# Side-chain substitutions in a minibinder against a TonB C-terminal domain

A site built from β-strands and loops poses a mixed chemical problem: a binder must cover exposed hydrophobic side chains while compensating the backbone and charged groups from which it displaces water. The target here, a TonB C-terminal domain-containing protein from a marine metagenome, presented such a surface to a helical minibinder of 73 residues.

Target sequence: MLNVRKFSIIKTSLFFLVFIPSLIKPQQRSFKDDKGIYLACEKMPEIKGGLKTIASMIKYPPKAKKEKVQGMVYVQFIVDEKGKVSSEKVIRSLGAGCDEEALRVVSGLKIKPGYDKGVPVKVKMTLPFRFKL

Starting binder sequence: ELTLQEFLFAQGMIRFAVKELSKIGSEKEALEYFKKKMKEKDEEERRLFFEFYREYPDFAGEEDKKIIDAYLQ

Co-folded model of the target and the binder:
């Protein structure tokens, strides 16, 4: 009797293994770097006011405006479990004061933390700042 | 057009892929790894990945761009 139940359970389990990958894809909902900081999670950090708020906060640097400098600045930073920003770094520079302006905007953002499995998590993210005249 | 959630999630996927690709010294091996990883994603995850890459290719390094562009051909 016990061996018959064990055999039936193995067959049923094997049958489920054949079909489960086609029904559910849970595996790629979060990604972490080598230090365990999330790169993506189930609910990403929320920036109050969204991308429109970021665009509205940019003040075109006078030097960049005069010299008609345009392009992208990328600022990487960490959002902690309380939504606090830290470790701000310019990873793509434009110069002419644009890097400093992008950093100023990041420091003023109001951000809700990211969540994974209902738990607030530390997230590393990068924002692009477009300077266009 | 990507929502902020889609944008940030796609960025995370690309950052992770770039980090994994950087560990592979052979372009042929890197391309095969990338093909495997893209096959593991569902259609929506692949769409987000490549919509993000198209708009923001500079999130990938030049060597990683070569792998991603080879996959797209």
């Amino acid at each position: 009797m016990l061996n018959v139940r064990k055999f039936s359970i193995i067959k049923t389990s094997l049958f489920f293994l054949v079909f489960i990958p086609s029904l559910i894809k849970p595996q790629q909902r979060s990604f972490k770097d080598d230090k365990g900081i999330y790169l993506a999670c189930e609910k990403m950090p929320e920036i109050k006011g969204g991308l429109k708020t970021i665009a509205s906060m940019i003040k075109y640097p006078p030097k960049a405006k005069k010299e008609k400098v345009q392009g992208m600045v990328y600022v990487q930073f960490i959002v902690d479990e309380k939504g606090k920003v830290s470790s701000e770094k310019v990873i793509r520079s434009l110069g002419a004061g644009c890097d400093e302006e992008a950093l100023r905007v990041v420091s003023g953002l109001k951000i809700k933390p990211g969540y994974d499995k209902g738990v607030p998590v530390k997230v590393k993210m990068t924002l692009p700042f477009r300077f266009k005249l | 057009e990507l929502t902020l959630q889609e944008f940030l999630f796609a960025q995370g996927m690309i950052r992770f892929a770039v980090k994994e690709l950087s560990k592979i010294g052979s372009e042929k091996e890197a391309l095969e790894y990338f093909k495997k990883k893209m096959k593991e994603k569902d259609e929506e995850e692949r769409r987000l990945f490549f919509e993000f890459y198209r708009e923001y290719p500079d999130f990938a390094g030049e060597e990683d761009k070569k792998i991603i562009d080879a996959y797209l051909q």

All structures and changes in binding were computed predictions, and none was checked by experiment. Each mutant was made from the best design so far and compared with it, and substitutions were carried forward only where stated.

## 1. Q5S

Q5S in the binder was expected to lower affinity for the target. Gln5, in helix 1, lay against target Met44 and hydrogen-bonded to its backbone. Serine only grazed Met44, probably because it was too short to reach the same backbone partner.

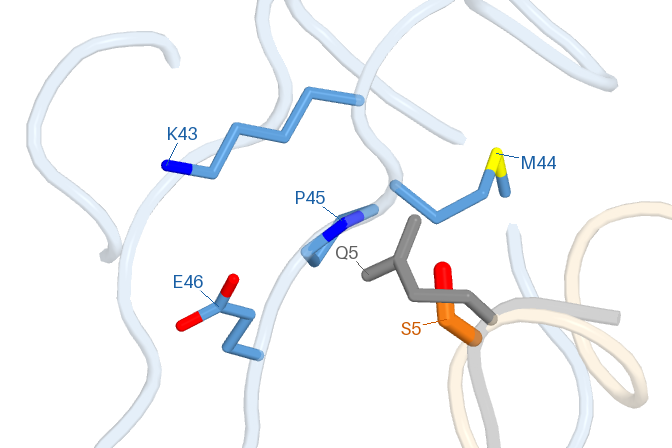
Q5S near target Lys43, Met44 and Pro45, with the old side chain in gray, the new one in orange and target residues in blue. Each close-up shows one of several predicted models, with close polar atoms joined by dashes; some don't hold up in repeat predictions, and the text doesn't count them.

## 2. F7W

From the prediction, it seemed that F7W left affinity lower. Both aromatic side chains at this helix 1 position rested on target Pro128, but in the mutant, binder Leu4 lost contact with target Ile47. The larger indole found no additional partner and may have disturbed neighbouring packing.

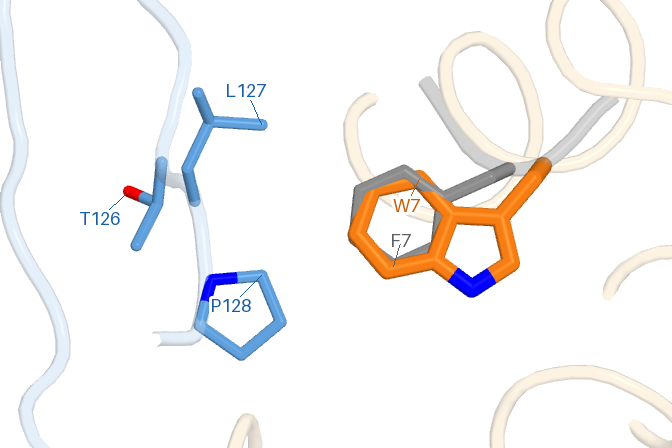
F7W beside target Thr126, Leu127 and Pro128.

## 3. K41A

The binder with K41A was predicted to be comparable to the best design so far. Lys41, in a binder loop, only brushed target Gln28 and Phe31, and alanine made similarly marginal contact with target Arg29. The lysine side chain therefore appeared to contribute little.

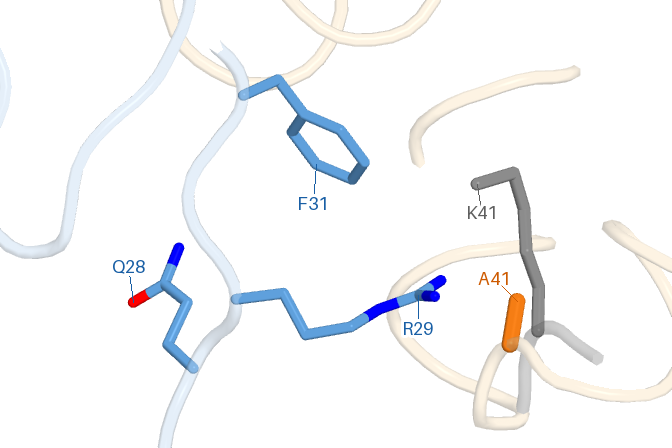
K41A near target Gln28, Arg29 and Phe31.

## 4. F16M

For the F16M mutant, computed binding was weaker than that of the best design so far. Phe16, in binder helix 1, covered target Phe31 and Leu39, whereas methionine retained only Phe31. A flexible chain probably spanned this hydrophobic strand surface less well than a broad ring, although contacts elsewhere also changed.

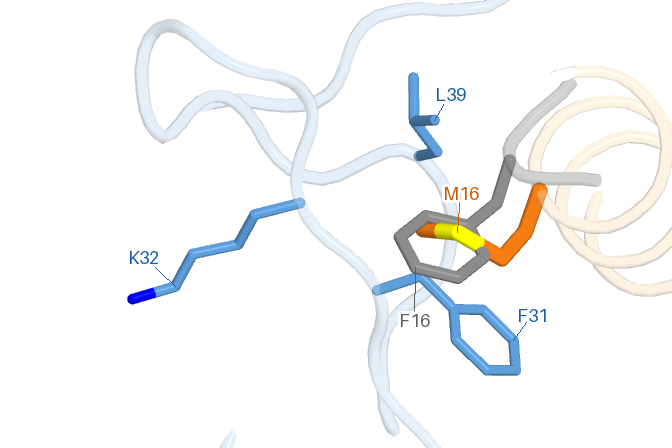
F16M with target Phe31, Lys32 and Leu39.

## 5. Q11N and K41S

Together, Q11N and K41S were expected to weaken binding greatly. Gln11, in binder helix 1, had lain against target Thr126 and hydrogen-bonded to its backbone, while binder Lys41 was peripheral. The mutant could not be placed reliably on the target. Shortening the amide side chain was a plausible cause, given the tolerance of K41A, but neither substitution was tested alone.

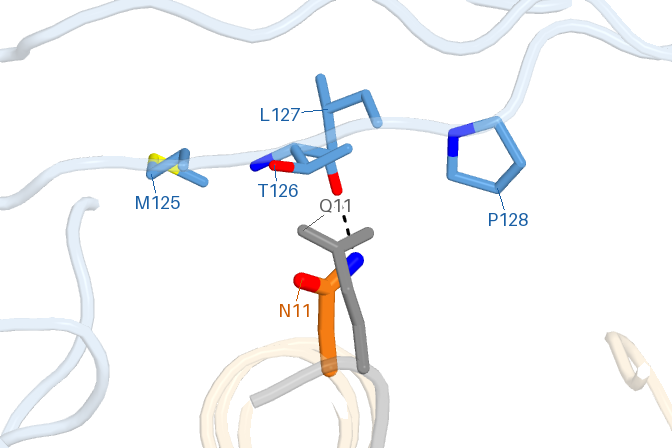
Q11N beside target Met125, Thr126 and Leu127.

## 6. M13L

M13L in binder helix 1 was expected to reduce affinity. Leucine contacted target Phe31, as methionine had, so the local contacts did not explain the result. Elsewhere, binder Lys23 lost its salt bridge to target Asp34, and binder Gln5 gained a hydrogen bond to the backbone of target Pro45.

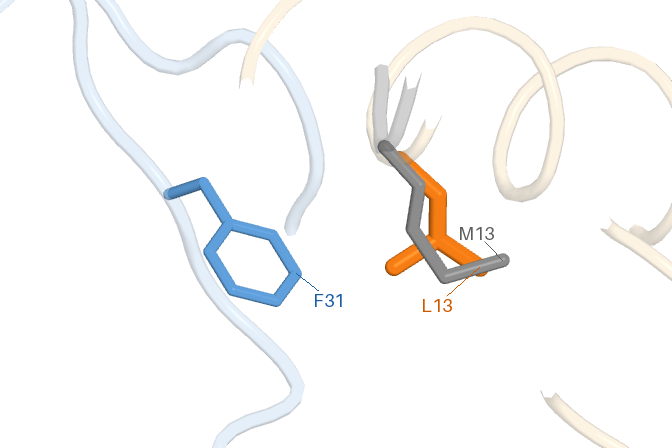
M13L beside target Phe31.

## 7. F59Y

F59Y appeared to leave predicted affinity lower. Phe59, in a binder loop, sat against target Tyr74 and Thr126, and tyrosine kept both contacts without adding a hydrogen bond. The hydroxyl may have lost hydration without compensation, although the salt bridge from binder Lys23 to target Asp34 also disappeared.

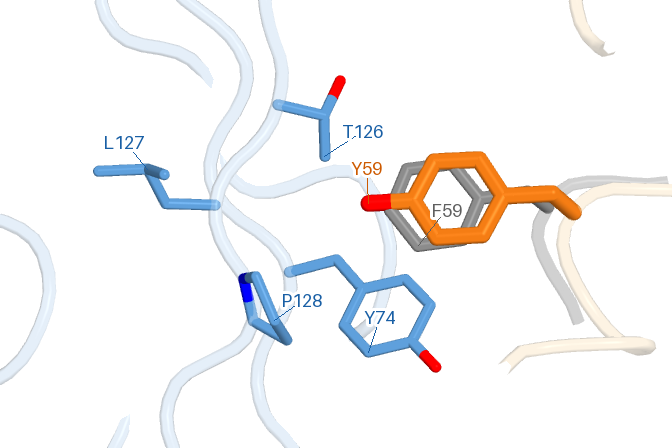
F59Y near target Tyr74, Thr126 and Pro128.

## 8. F7Q

The binder carrying F7Q was modelled as a hit on par with the best design so far. Glutamine gave up the ring's contact with target Pro128 and found no lasting partner. Together with F7W, this suggested that binder position 7 tolerated the loss of its ring better than an enlargement.

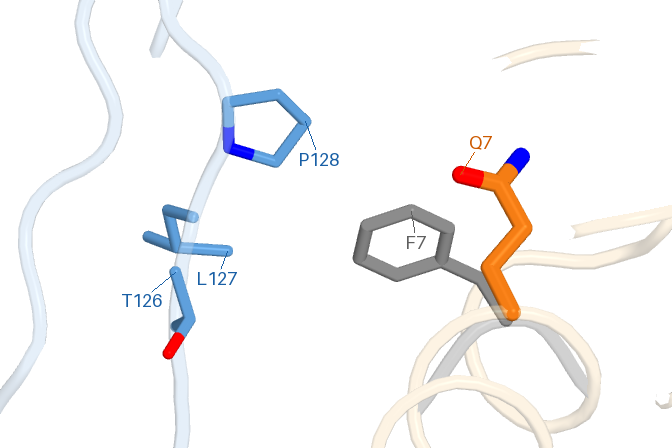
F7Q beside target Thr126, Leu127 and Pro128.

## 9. Q11F

Predicted binding of the Q11F mutant was far weaker than that of the best design so far. No dependable bound arrangement emerged. A phenyl ring cannot replace the hydrogen bond from binder Gln11 to the backbone of target Thr126, which suggested that this strand needed a polar partner more than hydrophobic cover.

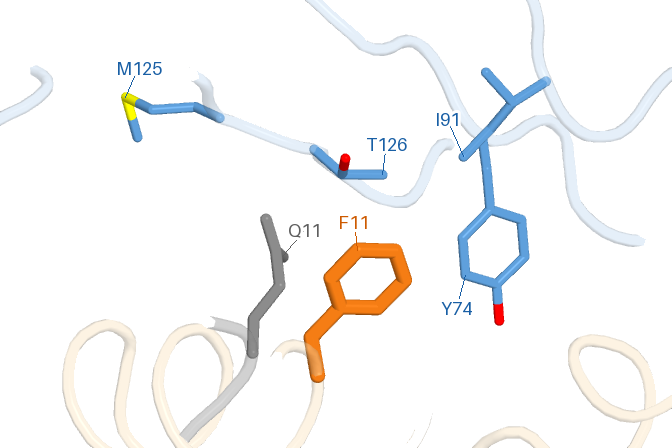
Q11F with target Tyr74, Ile91, Met125 and Thr126.

## 10. G12A and F59V

G12A with F59V was expected to weaken binding severely, and the mutant's position on the target was uncertain. Gly12, in binder helix 1, had only skimmed target Leu39 and Ala40, where an added methyl group might have caused crowding. Valine at binder position 59 might also have been too small to cover target Tyr74 and Thr126. These possibilities could not be separated.

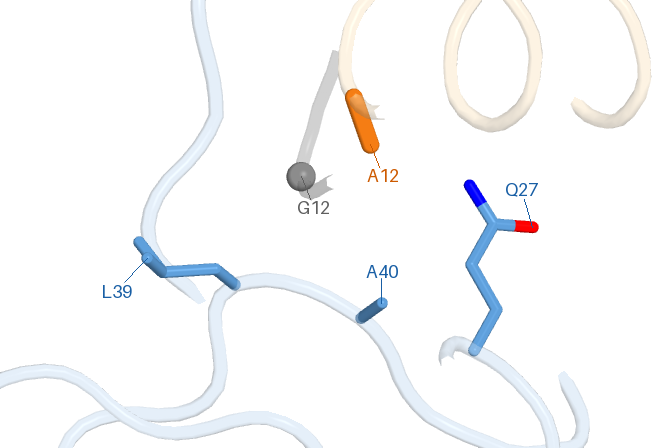
G12A near target Gln27, Leu39 and Ala40.

## 11. Q5F

Q5F in the binder was expected to lower affinity sharply, and it yielded no trustworthy model of the complex. Phenylalanine removed the amide that had bonded to the backbone of target Met44 and introduced a bulky ring beside that loop. With Q5S, this suggested a need for both reach and hydrogen-bonding capacity.

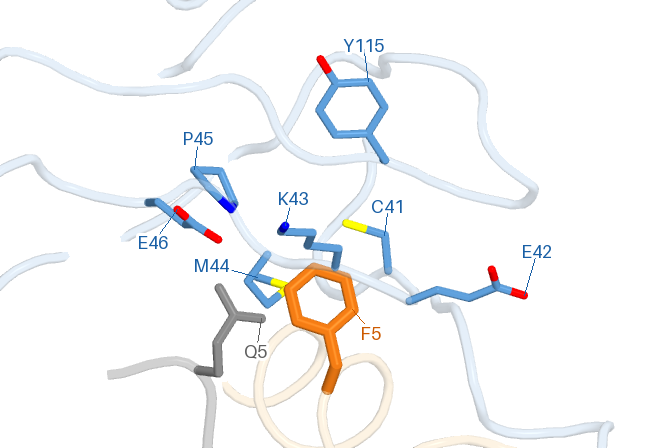
The Q5F mutant laid onto the earlier design's pose, near target Lys43, Met44, Pro45 and Tyr115.

## 12. E40K and K41E

It seemed that E40K and K41E together left computed affinity lower. Glu40, in binder helix 2, had lightly touched target Gln28, whereas lysine there had no persistent contact. Binder Glu41 only grazed target Phe31. The binder also shifted on the target, so the exchanged charges may have altered its seating, but neither reversal was examined alone.

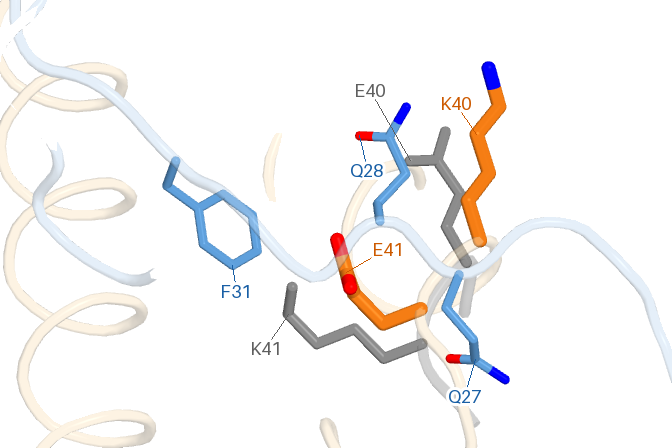
E40K and K41E near target Gln27, Gln28 and Phe31.

## 13. F9Y

The binder with F9Y was predicted to be a stronger hit than the best design so far, and the substitution was carried forward. Phe9, in helix 1, had nestled against target Arg29, Phe31 and Ala40. Tyrosine kept these contacts, reached target Gln28 and Met44, and hydrogen-bonded to the Arg29 backbone. Unlike in F59Y, the added hydroxyl appeared to have a partner, which probably accounted for the opposite outcomes.

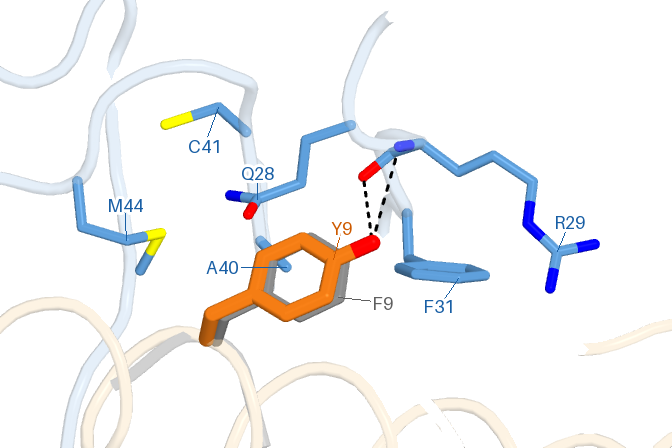
F9Y among target Gln28, Arg29, Phe31, Ala40 and Met44.

## 14. Q11R

For Q11R, modelled binding was far weaker than that of the best design so far, which now contained F9Y. The mutant's contacts could not be assigned with confidence. Arginine can donate hydrogen bonds, but its length and charge probably did not suit the place that binder Gln11 occupied against the backbone of target Thr126.

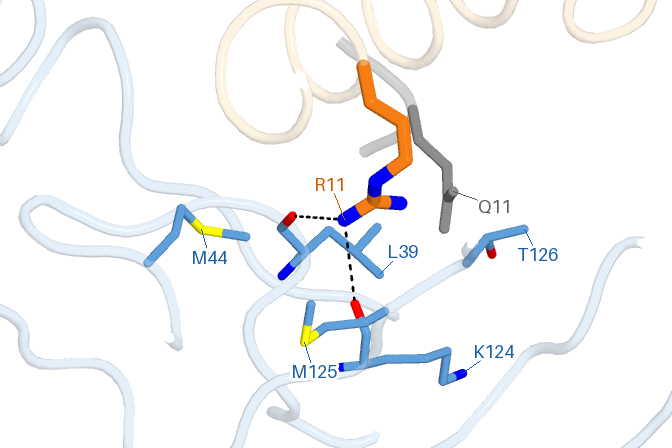
Q11R near target Leu39, Lys124, Met125 and Thr126.

## 15. L8I

L8I was expected to weaken binding greatly. Leu8, in binder helix 1, had fitted against target Met44 and Met125, whereas the mutant had no reliable placement. The two residues are isomers, so shape was the likely issue: isoleucine branches closer to the backbone and may have fitted poorly against the methionines.

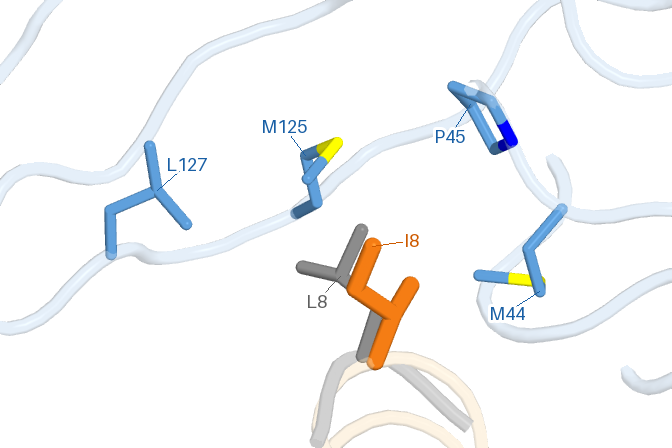
L8I with target Met44, Pro45, Met125 and Leu127.

## 16. E45Q

E45Q in the binder was expected to raise affinity greatly, and it was retained alongside F9Y. In the F9Y design, Glu45 of helix 3 formed a salt bridge with target Arg29. Glutamine instead hydrogen-bonded to target Gln27 and the backbone of target Gln28. An amide both donates and accepts hydrogen bonds and is easier to desolvate than a carboxylate, which may have suited this loop better than charge pairing.

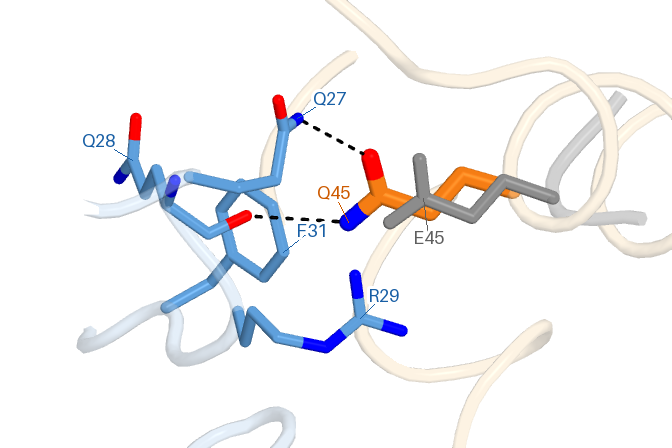
E45Q beside target Gln27, Gln28 and Arg29.

## 17. K19M and D58E

K19M with D58E appeared to leave predicted affinity higher, and both were carried forward. Lys19, in binder helix 1, had contacted target Asp33 and formed a salt bridge with target Asp34; methionine kept only the Asp33 contact. Asp58, in a binder loop, had paired with target Arg92, whereas the longer glutamate lay against target Tyr74 and hydrogen-bonded to it. The lost salt bridges were apparently dispensable in this combination, but the gain could not be assigned to either substitution.

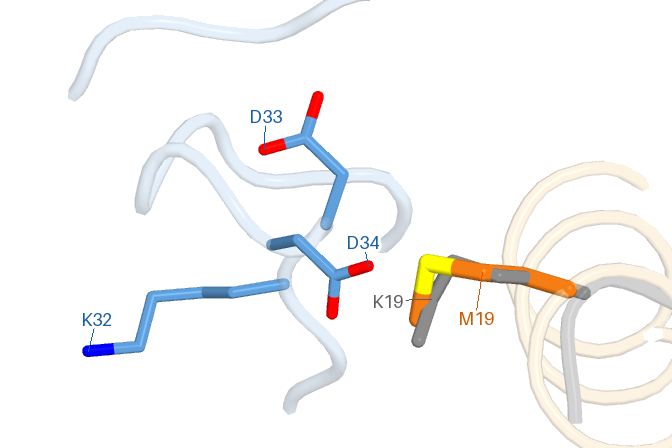
K19M near target Lys32, Asp33 and Asp34.

## 18. L4Q and R15A

The binder with L4Q and R15A was predicted to be comparable to the best design so far, and neither substitution was kept. In helix 1, Gln4 preserved leucine's contacts with target Ile47 and Leu51, reached target Glu46 and hydrogen-bonded to the Ile47 backbone. Binder Ala15 lost arginine's hydrogen bond to target Thr126 and only brushed target Leu39. A gain may have offset a loss, or both substitutions may have been nearly neutral.

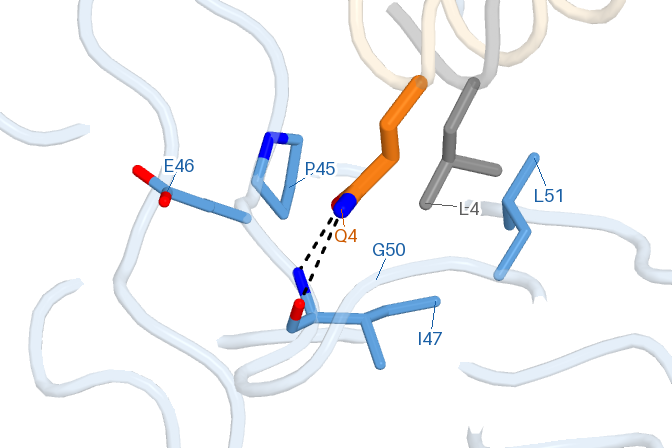
L4Q beside target Glu46, Ile47 and Leu51.

## The resulting design

The best design overall carried F9Y, K19M, E45Q and D58E, and its predicted binding was far better than that of the starting binder. Its interface was modelled with confidence, although binder Glu20 lay close to the like charge of target Asp34.

Final binder sequence: ELTLQEFLYAQGMIRFAVMELSKIGSEKEALEYFKKKMKEKDEEQRRLFFEFYREYPEFAGEEDKKIIDAYLQ

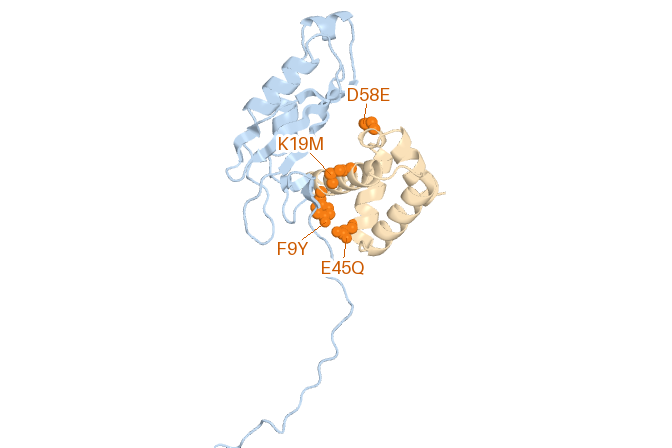
The whole final complex, with the target in pale blue, the binder in pale orange and the side chains introduced by F9Y, K19M, E45Q and D58E as orange spheres.

## What the predictions favored

The predictions favored an interface carried by binder helix 1, with neutral polar side chains reaching the target backbone. Binder Gln5 met target Met44, binder Tyr9 met target Arg29, and binder Gln11 met target Thr126. From helix 3, Gln45 extended this pattern to target Gln27 and Gln28 and was strongly preferred to a salt-bridging glutamate.

The preferred hydrophobic side chains had particular shapes: leucine at binder position 8 against target Met44 and Met125, methionine at 13 and phenylalanine at 16 over target Phe31, and phenylalanine at 59 against target Tyr74 and Thr126. Binder Met19 and Glu58 were favored as a pair, while binder positions 7 and 41 tolerated glutamine and alanine, respectively.

Within the binder, the predictions argued against shortening or enlarging Gln5 and Gln11, β-branching at position 8, tryptophan at 7, swapping the charges at 40 and 41, and combining G12A with F59V. They favored an added hydroxyl where it found a backbone partner, as at position 9, and disfavored one that found no hydrogen-bond partner on the target, as at position 59.